# Substitutions in an antibody Fv against the molybdopterin synthase sulfur carrier subunit

The target is the molybdopterin synthase sulfur carrier subunit from Gammaproteobacteria.

Target sequence: MITVLFFAQTKELVGTDKLELTGDYATAEEIREELSKKEGKWDLALEKGKLLVAINQTISSLDSAVADGDEVAFFPPVTGG

Starting Fv, numbered sequentially along each chain: VH: QVQLQESGPGLVKPSETLSLTCTVSGFSINSHVWHWVRQAPGKGLEWLGVIYSGRPPAYNTPFTSRLTISVDTSKNQFSLKLSSVTAADTAVYYCARSFATRFDHWGQGTLVTVSS VL: EIVLTQSPDFQSVTPKEKVTITCRASQSVDKDLHWYQQKPDQSPKLLIKHVSELVSGIPSRFSGSGSGTDFTLTINSLEAEDAATYYCQQHHERPYTFGQGTKLEIK

Co-folded model of the target and the binder:
């Protein structure tokens, strides 16, 4: 089981700060793609190129591996100024 | 192109071990999720188990005591061993890749017959 | 484990007609359902993902709908090449399970 967390604008668009995900996912990109198909604003919130990911509190790439028990956080990039 | 090919003996005697290998080309075996699925003659598809990313494999419940799935990263292969086979294990065996739990690539399948 | 029950088991169909295949899950799988096509002596081929999303290269005559426990695959104007066995598959939870299959033949 993987815990997926949402912060800032990403959280506001999807309407929740957390969900638990079951299934066999090799990378954070697989999780992003799966969740982006949910009804509502999920595809907007999780748009590739406008999203950062952290795995167990470490900034990572979407191609980074995930494992059972991991926390995977999605959030928007920091804006300057 | 991602390609998967099953290999192994097509005939196995009852009570012995069925052993198959899936050779993967076009992708590193460490970057995706790999499965074995079988189809008894004239029957539907049955998921056997999964392996990926150096994690322990997971098996369908009826097979937990008899099934071993393993990876050989140096050969870009993953394997299935099913011990104590009976005629009920006669099937076409497929290796498959999944992305987000959907099976998007399949091998051509290999028939394994369990007979004396 | 989640049982998927397809209907019908078998259907003989005329080209150009509309075909509807159903898949019923024993408990809700939300939209965690895919459809596969398997032609004789071939491996399965992913046809539709997430209930209704056509895989690249699949003809637009195929469509899918549903959620929860009731799902439908539709072939709007059947072609001869669509003669195959069709399977639904859930990925909501392990073990991953398939429907028993629906075989379509051309009259």
């Amino acid at each position: 089981m993987i815990t997926v967390l949402f912060f800032a604008q990403t959280k506001e668009l999807v309407g929740t700060d957390k969900l638990e995900l079951t299934g066999d996912y090799a990378t954070a990109e697989e999780i992003r793609e799966e969740l982006s198909k949910k009804e509502g604003k999920w595809d907007l919130a999780l748009e590739k190129g406008k999203l950062l990911v952290a795995i167990n509190q470490t900034i990572s790439s979407l191609d980074s591996a995930v494992a059972d028990g991991d926390e995977v956080a999605f959030f928007p990039p920091v804006t300057g100024g | 192109q991602v390609q998967l090919q099953e290999s192994g003996p097509g005939l196995v005697k009852p009570s012995e071990t069925l052993s198959l290998t899936c050779t993967v080309s076009g992708f590193s075996i460490n970057s995706h999720v790999w499965h074995w699925v079988r189809q008894a003659p004239g029957k539907g598809l049955e998921w056997l188990g999964v392996i990926y990313s150096g994690r322990p494999p997971a098996y369908n419940t009826p097979f937990t005591s008899r099934l071993t799935i393993s990876v050989d990263t140096s050969k870009n292969q993953f394997s299935l061993k099913l011990s104590s086979v009976t005629a009920a294990d006669t099937a076409v065996y497929y290796c498959a890749r999944s992305f987000a739990t959907r099976f998007d690539h399949w091998g051509q399948g290999t028939l394994v017959t369990v007979s004396s | 484990e989640i049982v998927l029950t397809q209907s019908p088991d078998f259907q003989s169909v005329t080209p150009k007609e509309k075909v509807t295949i159903t898949c019923r899950a024993s408990q809700s799988v939300d939209k965690d359902l895919h459809w596969y096509q398997q032609k004789p002596d071939q491996s399965p081929k992913l046809l539709i993902k997430h209930v209704s999303e056509l895989v690249s290269g699949i003809p637009s005559r195929f469509s899918g709908s549903g959620s929860g426990t009731d799902f439908t695959l539709t072939i709007n104007s059947l072609e001869a090449e669509d003669a195959a066995t069709y399977y639904c598959q859930q990925h909501h939870e392990r073990p991953y399970t398939f429907g028993q299959g629906t075989k379509l033949e051309i009259k």

Every structure and binding effect described here is computed, not measured.

## Round 1: VL Tyr96Trp

The VL Tyr96Trp substitution is predicted to be detrimental. In CDR-L3, the tyrosine lies against target Asp24, a loop residue, and hydrogen bonds to its side chain and backbone. The variant cannot be placed reliably, but tryptophan's extra bulk and missing hydroxyl are plausible causes.

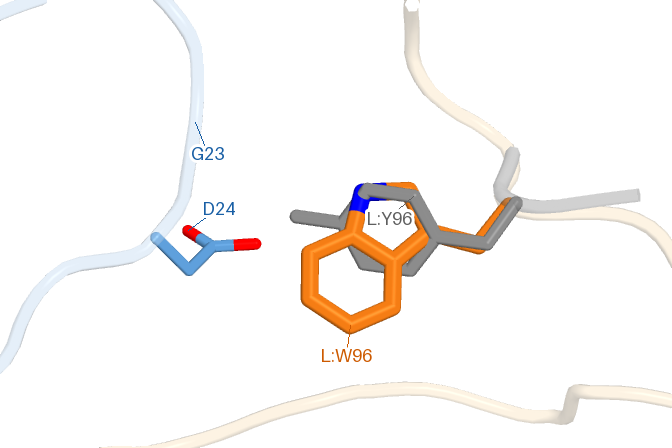
VL Tyr96Trp beside target Gly23 and Asp24, with the old side chain gray, the new one orange and target residues blue. Each close-up shows one of several predicted models, with close polar atoms joined by dashes; the description keeps to bonds found in a majority of the models.

## Round 2: VH Thr101Gln

With VH Thr101Gln, the binder's modelled hold on the target is stronger. This CDR-H3 threonine simply rests against target Gly23 and Asp24. Glutamine's longer reach and amide add hydrogen bonds to the target's Asp24 backbone, Tyr25 and Glu34. These apparently outweigh the bonds lost from VL His50 to target Glu34 and from VL Tyr96 to the target Asp24 backbone. The substitution is carried forward.

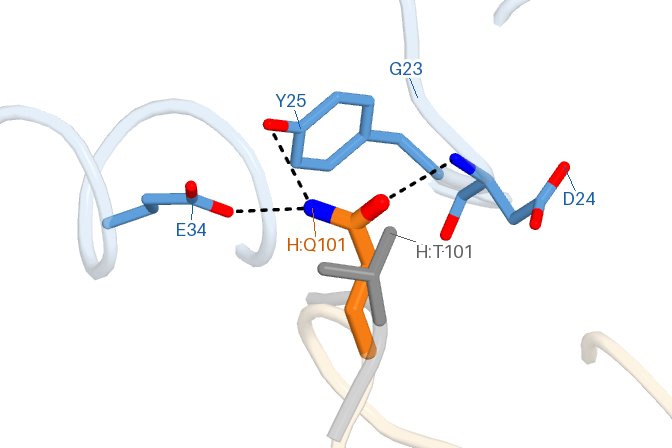
VH Thr101Gln with target Gly23, Asp24, Tyr25 and Glu34.

## Round 3: VH Phe99Arg and Gln101His

The form combining VH Phe99Arg and Gln101His is predicted to perform far worse than the best design so far. In CDR-H3, VH Phe99 lies across Glu29, Glu30 and Glu33 of a target helix, while VH Gln101 supplies hydrogen bonds. Arginine might seem suited to those acids, but the pair yields no dependable structure, and neither change can be blamed alone.

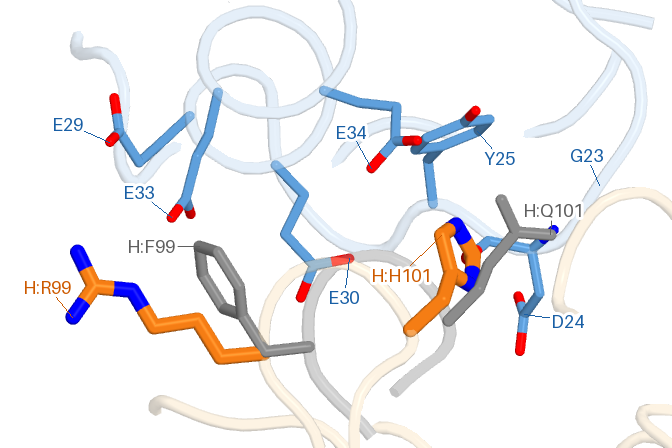
VH Phe99Arg and Gln101His with target Asp24, Tyr25, Glu30, Glu33 and Glu34.

## Round 4: VH Val33Ile

VH Val33Ile is expected to make the Fv bind worse. Either side chain at this CDR-H1 position touches target Asp24, Tyr25 and Ala26, but VH Gln101 loses its hydrogen bond to target Glu34. The added carbon may shift the neighbouring fit.

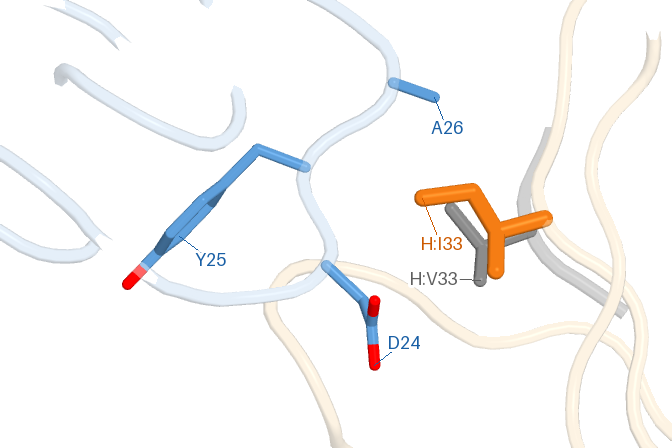
VH Val33Ile beside target Asp24, Tyr25 and Ala26.

## Round 5: VH Ala100Ile

For VH Ala100Ile, predicted affinity declines sharply. This CDR-H3 alanine hydrogen bonds through its backbone to target Glu30. The variant's placement is uncertain, but a main chain that close to the helix probably leaves little room for a branched side chain.

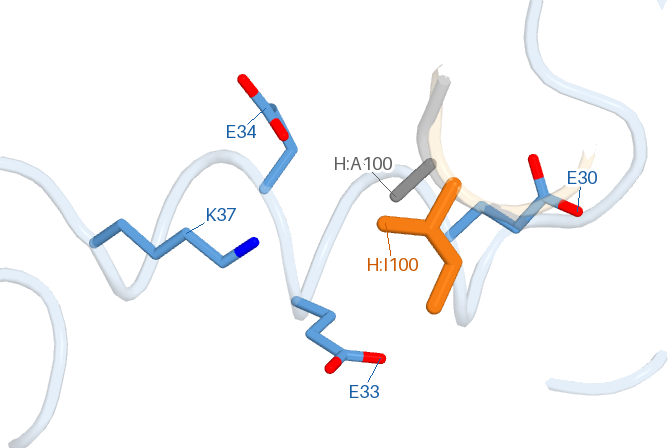
VH Ala100Ile with target Glu30, Glu33, Glu34 and Lys37.

## Round 6: VH Tyr52Gln and Ser53Arg

VH Tyr52Gln with Ser53Arg gives a better predicted binder. In CDR-H2, the tyrosine only grazes target Asp24 and Tyr25, whereas glutamine hydrogen bonds to the Tyr25 backbone. Neither residue at VH position 53 makes a lasting contact, though arginine could help through longer-range attraction to this acidic surface. Their contributions cannot be separated, and both are kept.

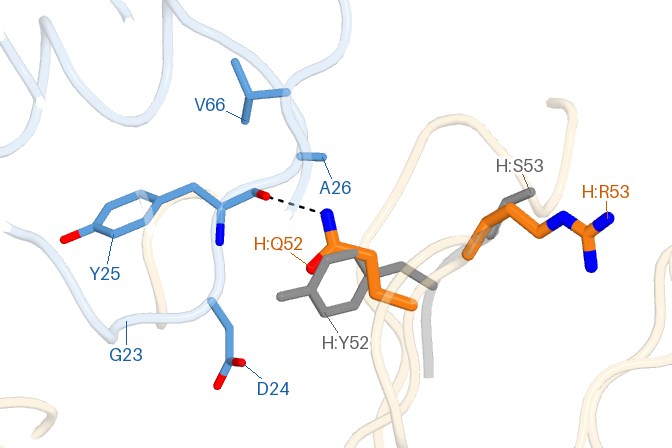
VH Tyr52Gln and Ser53Arg with target Asp24, Tyr25 and Ala26.

## Round 7: VH Val33Ala

The computed verdict on VH Val33Ala is unfavorable. Valine fits against target Asp24, Tyr25 and Ala26, while alanine scarcely reaches that loop, and the bond from VH Gln101 to target Glu34 disappears again. With both larger and smaller residues losing ground, valine's size seems to matter.

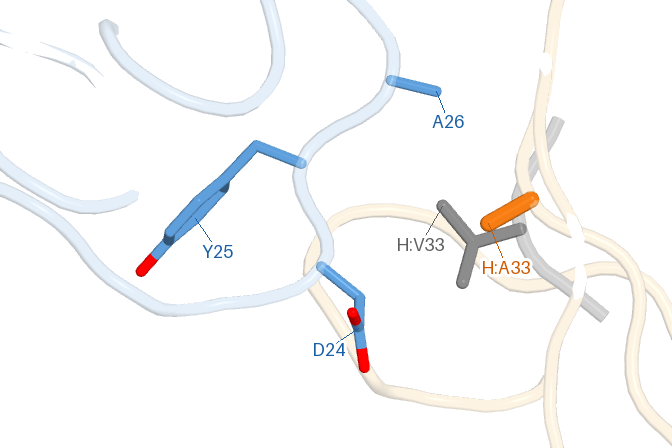
VH Val33Ala beside target Asp24, Tyr25 and Ala26.

## Round 8: VH Ala100Tyr

In the VH Ala100Tyr variant, the predicted hold on the target is much weaker. Alanine now nestles against target Glu30 as well as bonding to it. Tyrosine gives no trustworthy arrangement, consistent with the crowding inferred for isoleucine.

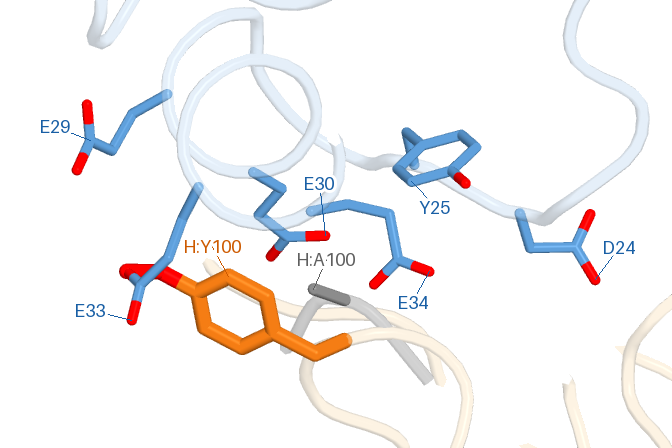
VH Ala100Tyr with target Tyr25, Glu30, Glu33 and Glu34.

## Round 9: VH Arg55Lys and Phe99His

Against the target, VH Arg55Lys with Phe99His is modelled as far worse than the best design so far. In CDR-H2, lysine retains arginine's bond to the target Gly23 backbone and its salt bridge to Asp24, but loses the bridge to Asp68. Histidine hydrogen bonds to target Glu33 but gives up phenylalanine's packing against Glu29 and Glu33. Either loss could contribute.

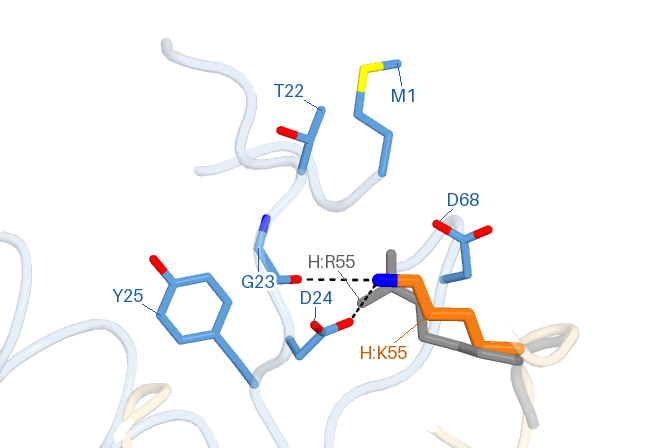
VH Arg55Lys with target Gly23, Asp24 and Asp68.

## Round 10: VH Val33Ala and VL Tyr96Phe

Together, VH Val33Ala and VL Tyr96Phe are predicted to make binding much worse. No reliable complex emerges. Alanine is already unfavorable alone, and phenylalanine lacks the hydroxyl that bonds to target Asp24, so both chains may lose purchase on the same loop.

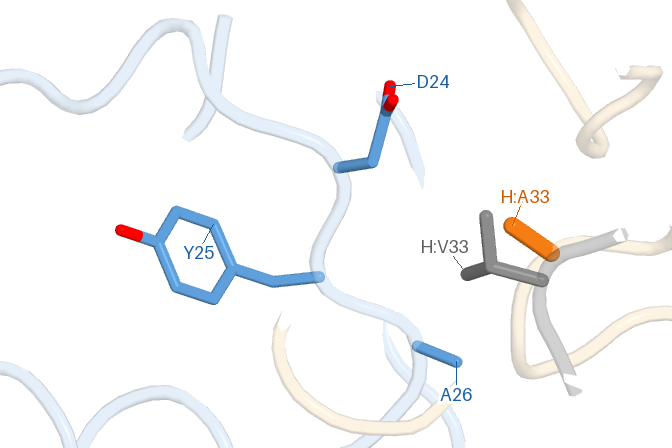
VH Val33Ala with target Asp24, Tyr25 and Ala26.

## Round 11: VH Val33Ile and Arg102Tyr

For VH Val33Ile with Arg102Tyr, computed affinity falls steeply. Isoleucine keeps valine's contacts, while the CDR-H3 tyrosine replaces a salt bridge to target Glu33 with a hydrogen bond and packing. Elsewhere, VH Gln52, Arg55 and Gln101 lose hydrogen bonds to target Tyr25, Gly23 and Glu34, respectively. That wider disruption may explain the pair's result.

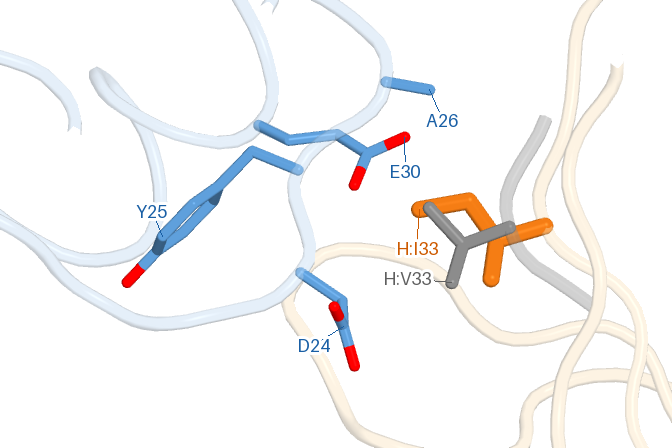
VH Val33Ile with target Asp24, Tyr25, Ala26 and Glu30.

## Round 12: VH Val33Arg and Val50Tyr

VH Val33Arg with Val50Tyr makes a far worse predicted binder. Both valines, in CDR-H1 and CDR-H2, sit against target Asp24. The variant has no convincing placement, though such large replacements would plausibly crowd the loop whatever arginine's charge offers.

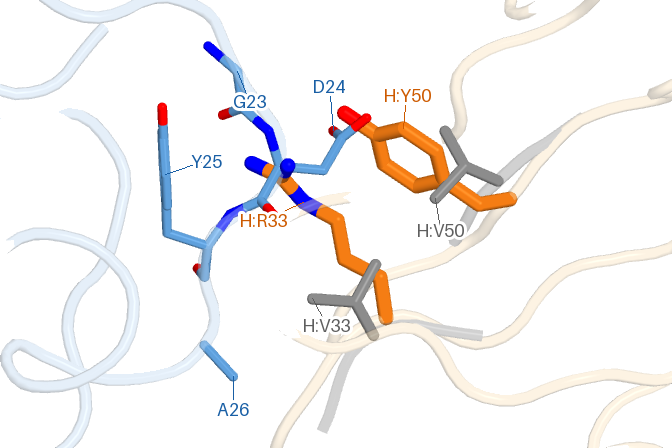
VH Val33Arg and Val50Tyr laid onto the earlier design's pose, with target Gly23 through Ala26.

## Round 13: VH Phe99His and VL Lys49His

VH Phe99His with VL Lys49His is predicted to be strongly detrimental. VH His99 again trades packing for a bond to target Glu33, and the VL framework lysine's salt bridge to that glutamate goes. VL His50 gains a bond to target Glu34, but VH Gln101 loses its bonds to target Tyr25 and Glu34. The gains apparently fail to compensate.

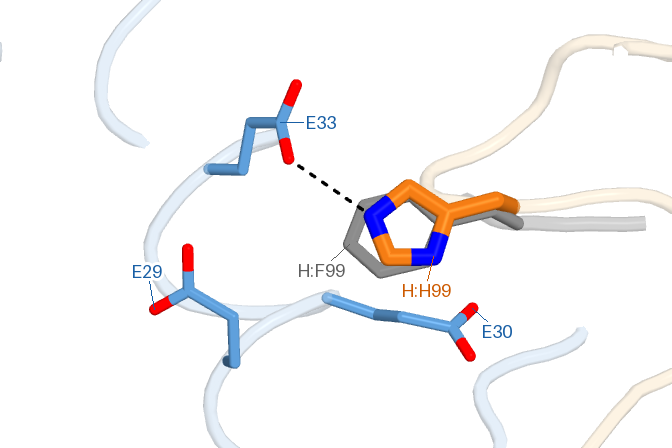
VH Phe99His beside target Glu29, Glu30 and Glu33.

## Round 14: VH Phe99Trp

With VH Phe99Trp, the modelled grip is much weaker. Tryptophan still covers target Glu29 and Glu30, but hydrogen bonds to Glu33 instead of lying against it. VH Ala100 loses its packing against target Glu30, and VH Gln101 its bond to Glu34, suggesting that the larger ring unseats CDR-H3.

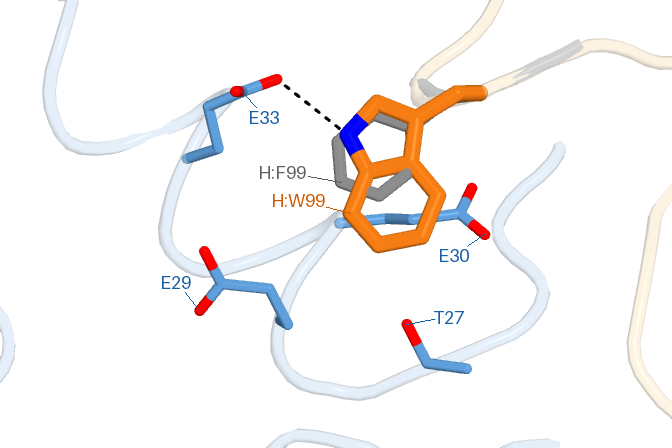
VH Phe99Trp with target Thr27, Glu29, Glu30 and Glu33.

## Round 15: VL Arg94Tyr

The VL Arg94Tyr form is expected to perform far worse than the best design so far. This CDR-L3 arginine makes a salt bridge with target Asp24, which neutral tyrosine cannot reproduce. Lost charge pairing is the likely cause, although the variant's geometry is unresolved.

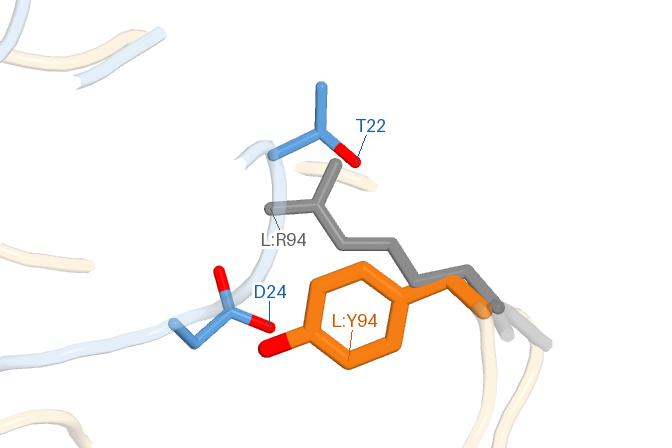
VL Arg94Tyr laid onto the earlier design's pose, with target Thr22 and Asp24.

## Round 16: VL Tyr96Trp

On the current background, VL Tyr96Trp makes predicted binding much worse. Tyrosine hydrogen bonds to target Asp24, whereas tryptophan merely brushes it, and VH Gln101 also stops packing there. This supports a role for the hydroxyl.

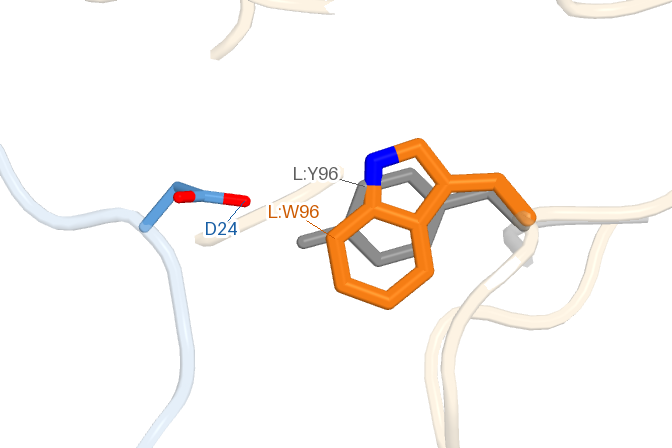
VL Tyr96Trp beside target Asp24.

## Round 17: VH Ala100Phe and VL Glu53Asp

For VH Ala100Phe with VL Glu53Asp, predicted affinity drops greatly, and no credible complex results. Phenylalanine adds bulk where alanine meets target Glu30. In CDR-L2, the shorter aspartate might weaken glutamate's packing and salt bridge with target Lys37, but it is not tested alone.

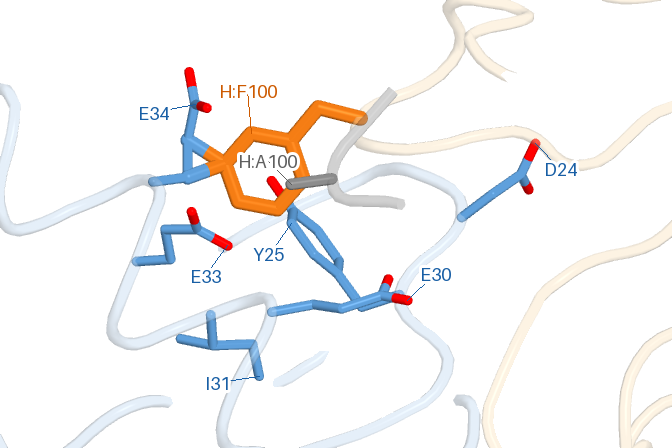
VH Ala100Phe with target Tyr25, Glu30, Glu33 and Glu34.

## Round 18: VH Arg102Tyr

VH Arg102Tyr yields a better predicted binder. The salt bridge to target Glu33 becomes a hydrogen bond plus packing, and VL His50 also settles against Glu33. VH Gln101 loses its packing against target Asp24 but keeps its hydrogen bonds. A closer fit seemingly outweighs the lost charge, so the substitution is kept. Round 11's decline therefore probably reflects VH Val33Ile or the combination.

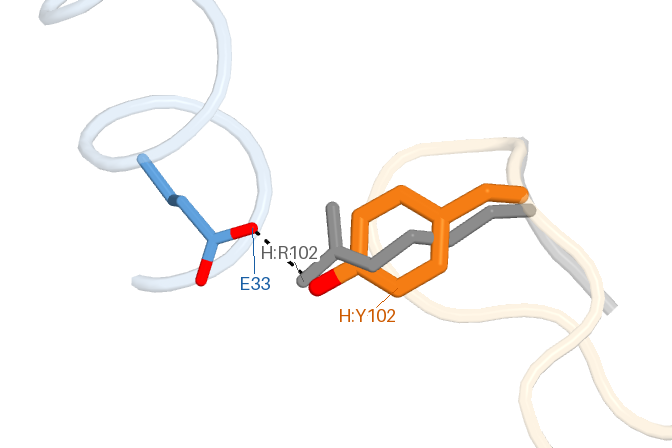
VH Arg102Tyr beside target Glu33.

## The final design

The best design overall carries VH Tyr52Gln, Ser53Arg, Thr101Gln and Arg102Tyr. It is predicted to bind far better than the start, with a confidently modelled interface.

Final sequence: VH: QVQLQESGPGLVKPSETLSLTCTVSGFSINSHVWHWVRQAPGKGLEWLGVIQRGRPPAYNTPFTSRLTISVDTSKNQFSLKLSSVTAADTAVYYCARSFAQYFDHWGQGTLVTVSS VL: EIVLTQSPDFQSVTPKEKVTITCRASQSVDKDLHWYQQKPDQSPKLLIKHVSELVSGIPSRFSGSGSGTDFTLTINSLEAEDAATYYCQQHHERPYTFGQGTKLEIK

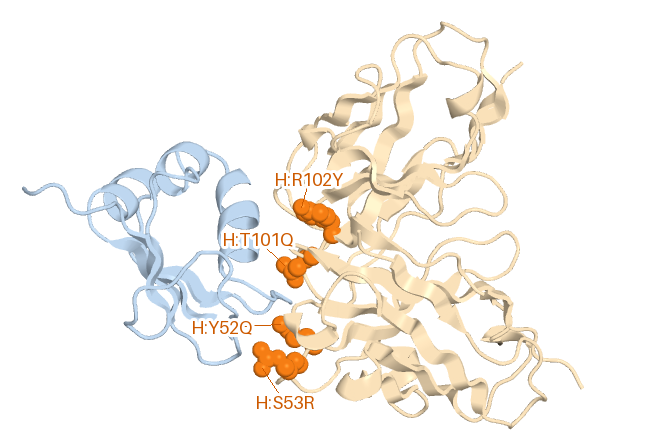
The whole final complex, with the target pale blue, the binder pale orange and side chains differing from the start as orange spheres.

## What this target wants

At the target's Asp24 loop, the predictions favor compact packing surrounded by polar partners: valine at VH 33, arginine at VL 94 and tyrosine at VL 96. Glutamine at VH 101 links that loop to the helix at target Glu34, a bond lost in several poorer variants. VH Val50, Gln52, Arg53 and Arg55 also belong to the favored design, though they are tested only in paired changes.

Along the acidic helix, the predictions favor phenylalanine at VH 99, a small alanine at VH 100 and tyrosine at VH 102, with VL Lys49 and Glu53 pairing with target Glu33 and Lys37. They argue against bulk at VH 100, resizing VH Val33, tryptophan at VH 99 or VL 96, and removing the charge at VL 94. Even on this acidic surface, an added positive charge or hydrogen bond appears useful only when the surrounding fit survives.